The starting design is an 85-residue helical minibinder, modelled with its fourth helix lying against an Rrf2 family transcriptional regulator from a Chloroflexota bacterium.

Target sequence: MRLSRRSEYGIRALVDLIRQNEARPMSLAALAERNNLPPKFLEQILSTLKRGGIVRTTLGAHGGYGIAADPTTVTVGRVIRLLDGALAPLPCVSLRYYERCSCPDEATCALRDVMLDVRDAMLAILDHETLAELAAREGRASIDPHGIHADALAGRRP

Starting binder: NEKERERKERIREGFRIFLPNLPKYGKKFVASGGTNESMVEVIEEVAKEAGIDDDDDVYDLMFFIMDELDIDFPELKELAKEAAQ

A model of the two together, with the target as the first chain:
Amino acid sequence: MRLSRRSEYGIRALVDLIRQNEARPMSLAALAERNNLPPKFLEQILSTLKRGGIVRTTLGAHGGYGIAADPTTVTVGRVIRLLDGALAPLPCVSLRYYERCSCPDEATCALRDVMLDVRDAMLAILDHETLAELAAREGRASIDPHGIHADALAGRRP
Amino acid sequence: NEKERERKERIREGFRIFLPNLPKYGKKFVASGGTNESMVEVIEEVAKEAGIDDDDDVYDLMFFIMDELDIDFPELKELAKEAAQ
């Protein structure tokens, strides 16, 4: 399973906003440039986050986007659900967007059974990682693109 | 949820139009200057051909393309450039 690009860009934009000086909103143009995405497409993501109460806009010449919700209380899982709706490895294990599995007997499907465990493991991490914690990881993550989490991050896990 | 399924079907139709015609859209992308705006224009054209008339669904089409091809936006631009050749 892979995080959608919409969620990836949305989370990266939120990290940018949290790490920015809170006295100044970030413009759409600045966020779009930092994230290598056309402004119109990033604006669509930010609009969804605004409707979800996570970001706010400020009007005027020095306006832009800022964090509306307390980053210590908003989880990564909440953001993903807001942007993608589902947080499950298979549709048949989705809590909110259940779709019947292709297997002939869902109640006894061994694949579905193990994927329920995978979903629970995902939720145990994503529903406890706050945006504040995520933003604090920025710049300190492992440099090894093929490795497991670096030991430097071990003490920051929920 | 039936409306959401119909919306997803139109987005999938946009992908079915985009991928086989990638050389055509790549040439349009390059001819327009190969910028972020050039790619937006390509995606808007694909969406129109798929019968997509909601601006949010146009943006969802681009994200769907990137997700299906497992690429980010800079890589989408590179793919279009390569297809133009």

At the centre, binder Phe63 nestles among target Arg5, Arg6, Tyr9, Leu37, Phe41 and Ile45. The binder's Val40, Tyr59 and Met62 gather around target Phe41, while its Asp60, Asp67 and Asp70 meet the target's arginine-rich N-terminal end. All structures and binding effects here are computed, not measured. Each mutant is made from the baseline, the best design so far, and every change is to the binder.

Do D72T, F73N and E75R together improve predicted binding? No, they make it worse. Binder Phe73, in the fifth helix, rests on target Leu37 and Pro38, and asparagine gives that up while gaining a hydrogen bond to the backbone of target Asn36. The other two positions make little or no contact, so lost packing is a plausible cause, though it is not isolated.

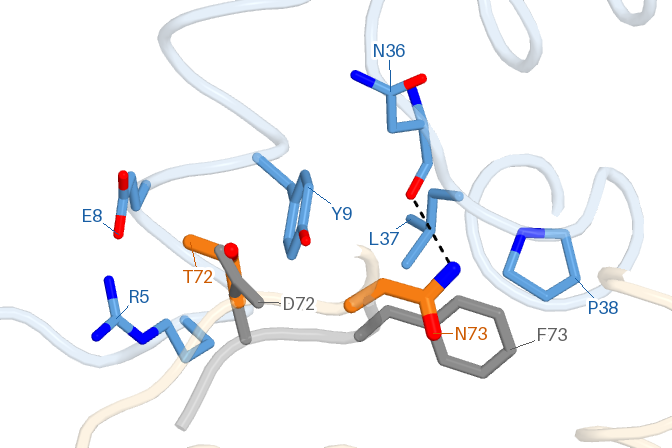
F73N and D72T, with old side chains in gray, new ones in orange, and target residues including Tyr9, Leu37 and Pro38 in blue. Dashes in these pictures mark polar contacts in a single prediction; the discussion ignores those that don't recur across predictions.

Is the combination of M62F, F63Y and E75I positive, negative or null for predicted affinity? Null, most likely, so the baseline stays. Binder Tyr63 loses target Leu37 but hydrogen-bonds to the backbone of target Phe41. Binder Phe62 picks up that leucine, which may compensate, and Ile75 stays clear of the interface.

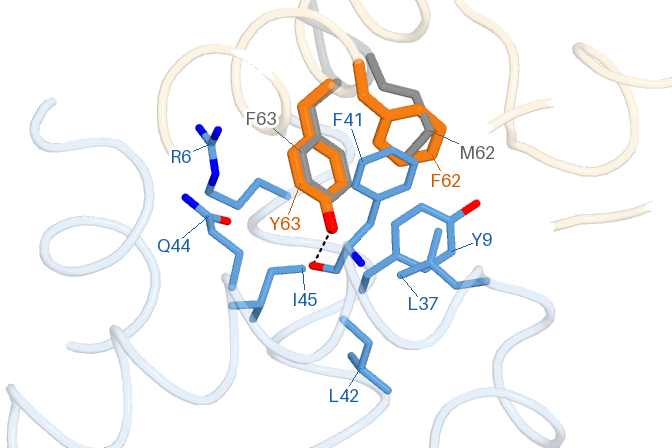
F63Y and M62F beside target Tyr9, Leu37 and Phe41.

If the binder carried F63Y, D67E and I71V, would its modelled binding get stronger? No, it would weaken sharply, leaving no reliable pose to inspect. Binder Asp67 normally hydrogen-bonds to the backbone of target Arg5, and the longer glutamate may fit poorly, but any of the three changes could contribute.

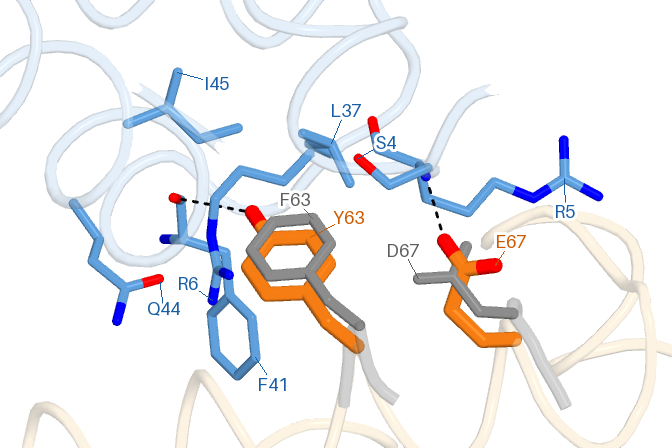
F63Y and D67E with target Ser4, Arg5 and Phe41.

Is the binder predicted to be worse than the baseline after F73H? Yes, it is. Histidine keeps the backbone hydrogen bond to target Tyr9 and still lies against target Leu37 and Pro38. The contacts do not explain the drop, though a more polar ring may suit this greasy patch less well.

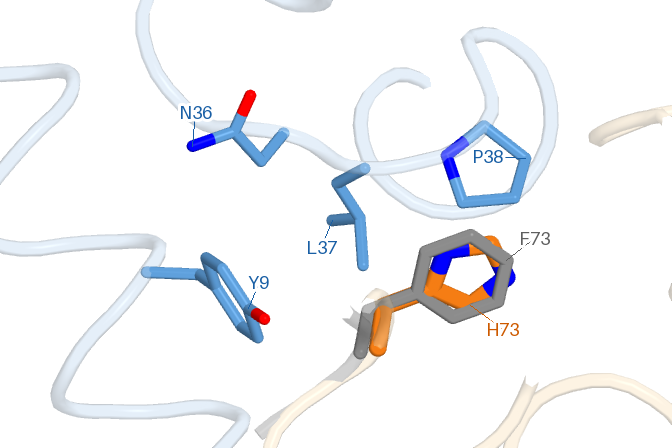
F73H next to target Tyr9, Leu37 and Pro38.

Which way does M62Y move computed binding? Downward. Tyrosine keeps methionine's contact with target Phe41 and adds target Leu37, so touching more is evidently not enough. Perhaps the rigid, hydroxyl-tipped ring fits less comfortably than a flexible, nonpolar chain.

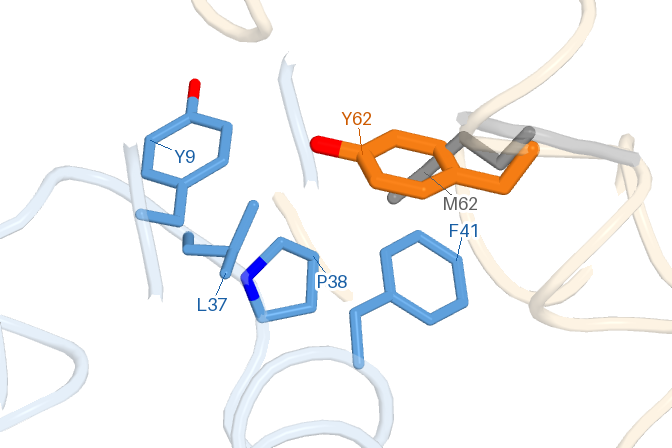
M62Y alongside target Leu37, Pro38 and Phe41.

Do Y59K, M62Q and D70I improve binding in the model? No, they make it far worse, and the binder cannot be placed with confidence. Two side chains that cover target Phe41 become more polar, and the acid that pairs with target Arg2 and Arg5 disappears. Either loss could matter.

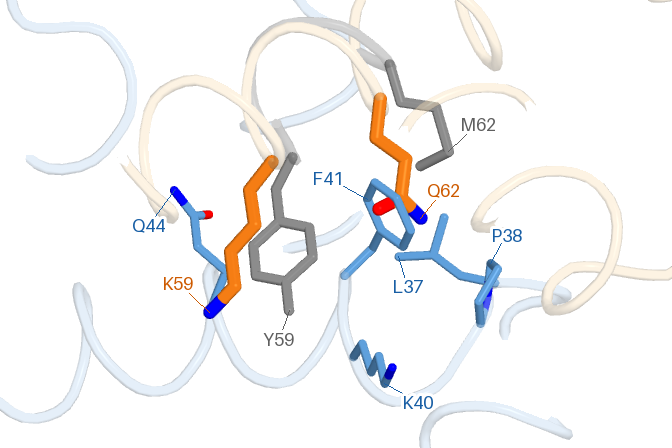
Y59K and M62Q overlaid on the baseline's pose, near target Lys40, Phe41 and Gln44.

Does F63M rate as positive, negative or null for predicted affinity? Strongly negative, most likely, with no dependable pose. Methionine is still hydrophobic, which suggests that the pocket between the target's Arg5, Tyr9 and Phe41 needs the broad, flat shape of a ring.

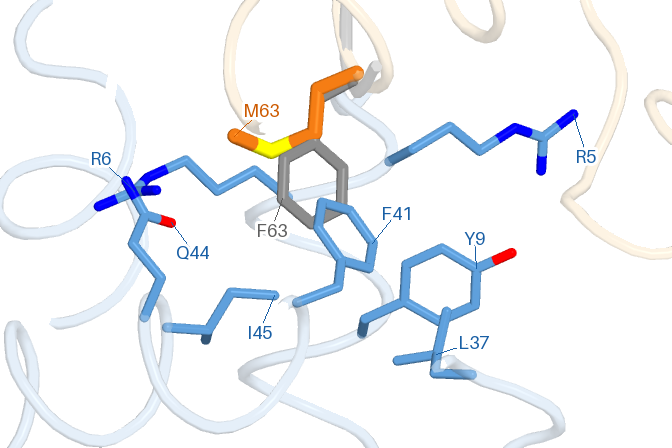
F63M among target Arg5, Arg6, Tyr9 and Phe41.

With V40L, would binding be expected to strengthen? No, it would weaken instead. From the binder's third helix, Val40 touches both Pro38 and Phe41 of the target. Leucine keeps only Phe41, hinting that the shorter side chain fits this corner better.

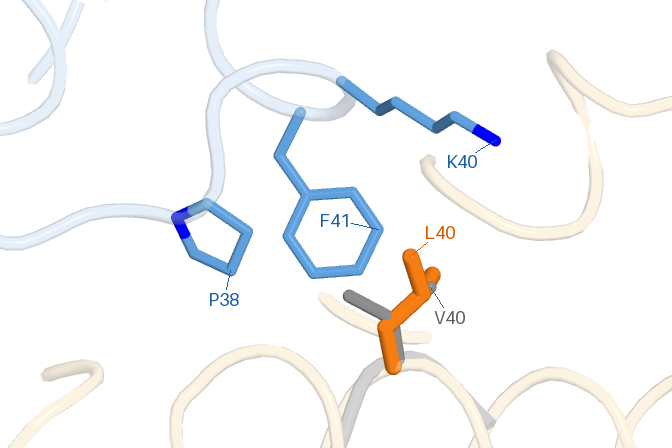
V40L facing target Pro38, Lys40 and Phe41.

Is the binder worse after V58L, D67T and P74F? Yes, predicted binding falls steeply, and the pose becomes uncertain. In the baseline, binder Val58 only grazes target Phe41, binder Asp67 holds target Ser4 and Arg5, and binder Pro74 leans on target Asn36. Added bulk or the missing acid could be responsible.

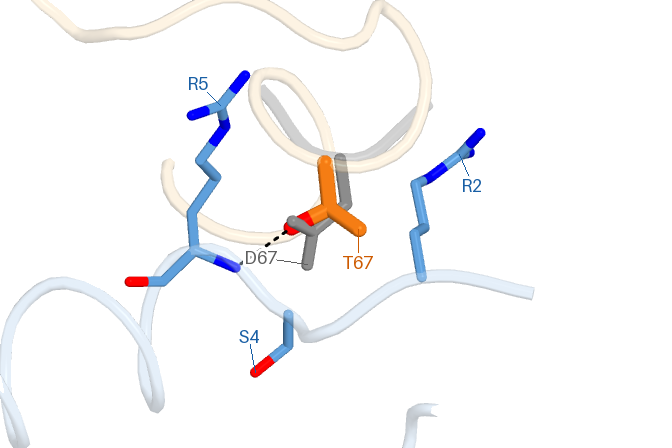
D67T near target Arg2, Ser4 and Arg5.

In which direction does M62K shift modelled binding? Far downward, with no trustworthy pose. Lysine is long and flexible like methionine, but it brings a positive charge to a spot against target Phe41, which probably prefers a nonpolar neighbour.

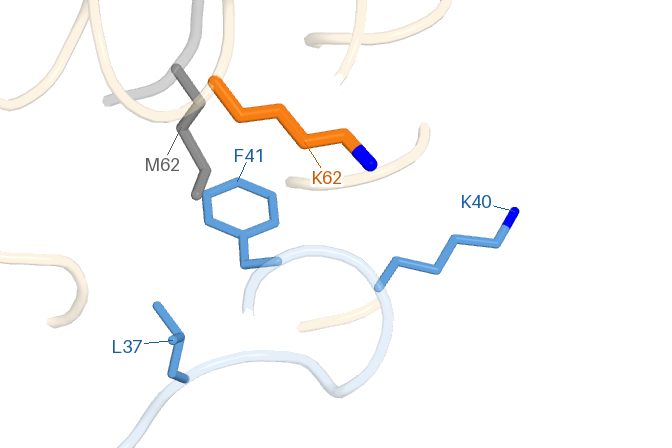
M62K with target Leu37, Lys40 and Phe41.

Does N36S improve predicted binding? Yes, and this mutant becomes the baseline. Binder Asn36, in the third helix, presses on target Pro38, whereas the smaller serine only brushes it. No new contact explains the gain, though serine may relieve some crowding.

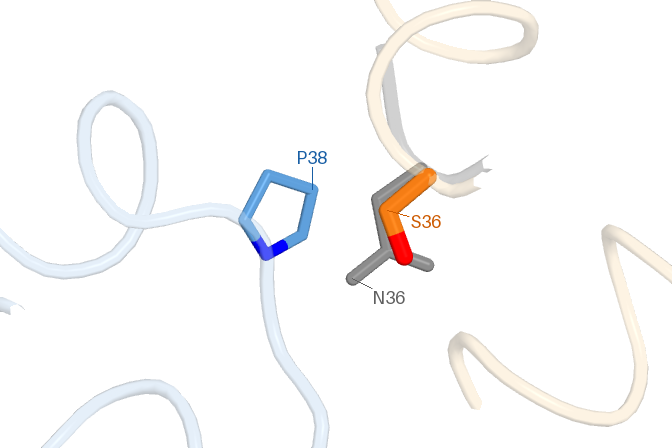
N36S beside target Pro38.

With binder Ser36 in place, is M62Y positive, negative or null for computed affinity? Strongly negative, most likely. Tyrosine again reaches target Leu37 and Phe41, but now the neighbouring binder Phe63 loses its contact with Phe41. The bulky ring may be disturbing the central packing.

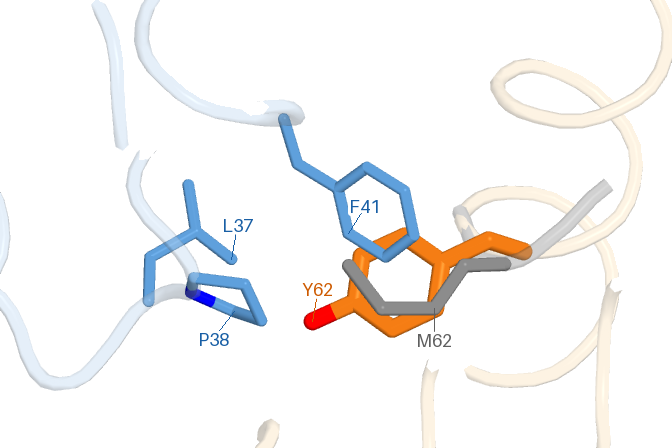
M62Y in the Ser36 binder, with target Leu37, Pro38 and Phe41.

Would carrying D72E make binding stronger in the model? No, it would weaken. Asp72, in a binder loop, only skims target Arg5 and Tyr9. The longer glutamate forms salt bridges with target Arg5 and Arg12 but also approaches target Glu8, and that repulsion may outweigh the new pairings.

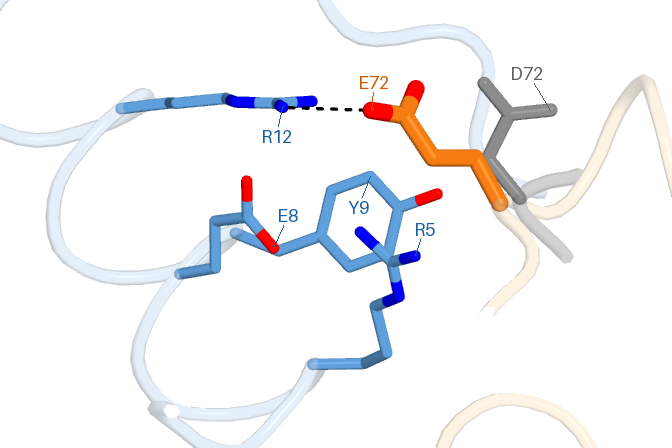
D72E among target Arg5, Glu8, Tyr9 and Arg12.

Do F64Y, D70S and F73H leave the binder worse than the baseline? Yes, it is predicted to bind far worse, and its placement is unclear. Binder Phe64 has no lasting target contact, while serine at 70 cannot keep the salt bridges to target Arg2 and Arg5. F73H is already unfavorable alone in the starting design, so the costs may add up.

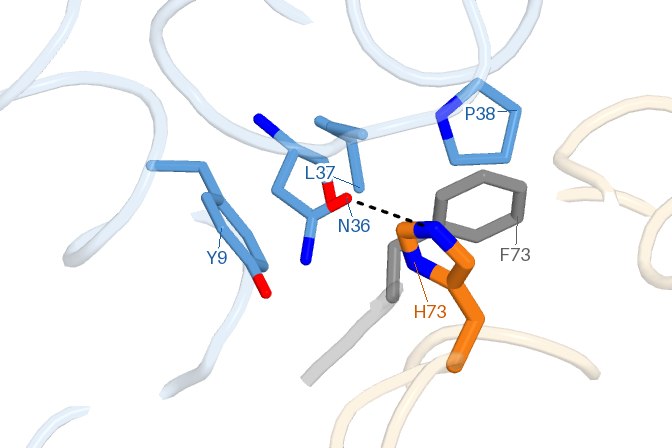
F73H in this mutant, near target Tyr9, Asn36, Leu37 and Pro38.

Which way does predicted binding go with F73L? Sharply downward, and no convincing pose emerges. Leucine is nonpolar, so greasiness alone seems insufficient against target Leu37 and Pro38. Taken with the histidine and asparagine mutants, this points to a need for a large, nonpolar ring.

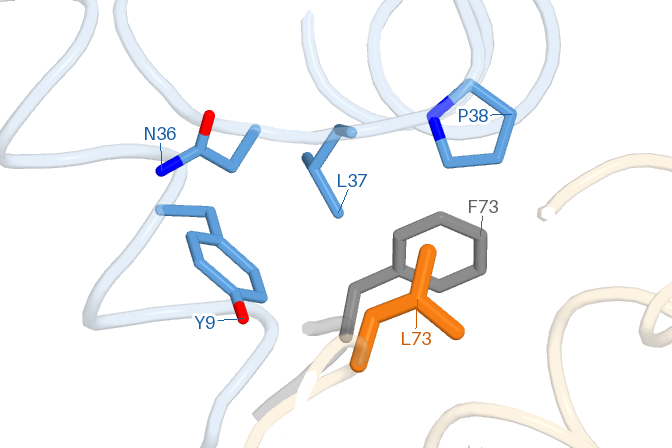
F73L alongside target Tyr9, Leu37 and Pro38.

Does D60Q improve computed binding? No, it makes it much worse, and the model cannot settle the binder's position. In the baseline, binder Asp60 forms a salt bridge with target Arg6 and a hydrogen bond with target Gln44. Glutamine can hydrogen-bond but is longer and neutral, so the lost charge is a likely cause.

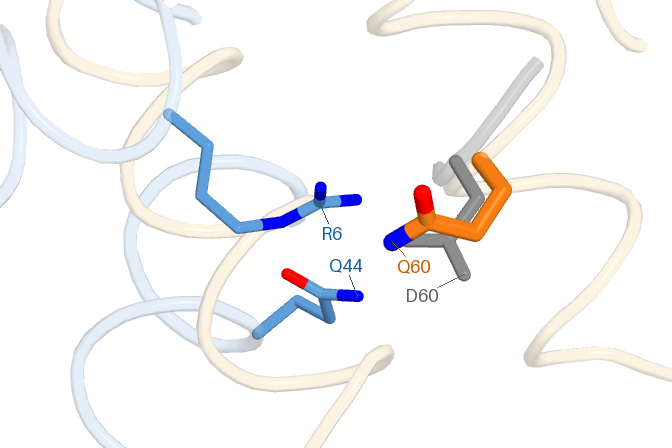
D60Q overlaid on the baseline's pose, with target Arg6 and Gln44.

Are Y59L, P74S and E78A together positive, negative or null for predicted affinity? Positive, most likely, and all three are kept. Binder Tyr59 lies across target Lys40, Phe41 and Gln44, whereas leucine sits on the nonpolar pair Phe41 and Ile45. Binder Ser74 replaces proline's packing on target Asn36 with hydrogen bonds from both backbone and side chain, and position 78 stays off the interface.

Elsewhere, binder Asp55 and Asp56 gain backbone hydrogen bonds to target Gln44 and Arg6 respectively, and binder Ser36 settles onto target Pro38. Binder Phe63 lets go of target Phe41, and binder Asp67 loses target Ser4 and its hydrogen bond to the Arg5 backbone. The interface seems to reseat itself, and no single change can take the credit.

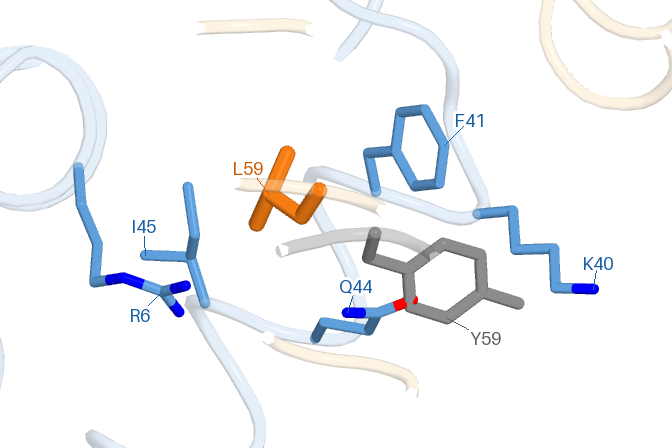
Y59L with target Lys40, Phe41, Gln44 and Ile45.

The best design overall carries N36S, Y59L, P74S and E78A. It is predicted to bind far better than the start, and its interface is modelled with confidence.

Final binder: NEKERERKERIREGFRIFLPNLPKYGKKFVASGGTSESMVEVIEEVAKEAGIDDDDDVLDLMFFIMDELDIDFSELKALAKEAAQ

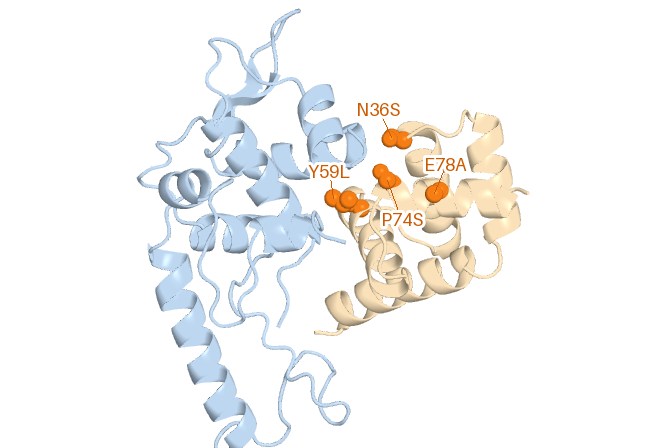
The final complex, with the target in pale blue, the binder in pale orange, and the side chains changed by N36S, Y59L, P74S and E78A as orange spheres.

For this target, the predictions favor a closely fitted nonpolar centre flanked by acids. Binder Phe63 fills the pocket beside target Tyr9, and binder Phe73 covers target Leu37 and Pro38, with both positions appearing to need a large aromatic ring. Around target Phe41, the favored binder side chains are nonpolar and ring-free: Val40, Leu59 and Met62. The binder's Asp56, Asp60 and Asp67 pair with target Arg6 and Arg5, and its Glu44 with target Lys40. Small serines at binder positions 36 and 74 suit the target's Asn36 to Pro38 loop, although Leu59 and Ser74 are supported only as part of a group.

The predictions argue against giving up either central ring, making position 73 more polar, lengthening Val40, putting lysine or tyrosine at 62, or neutralizing Asp60. Even extra salt bridges may not pay if they bring a binder acid close to target Glu8.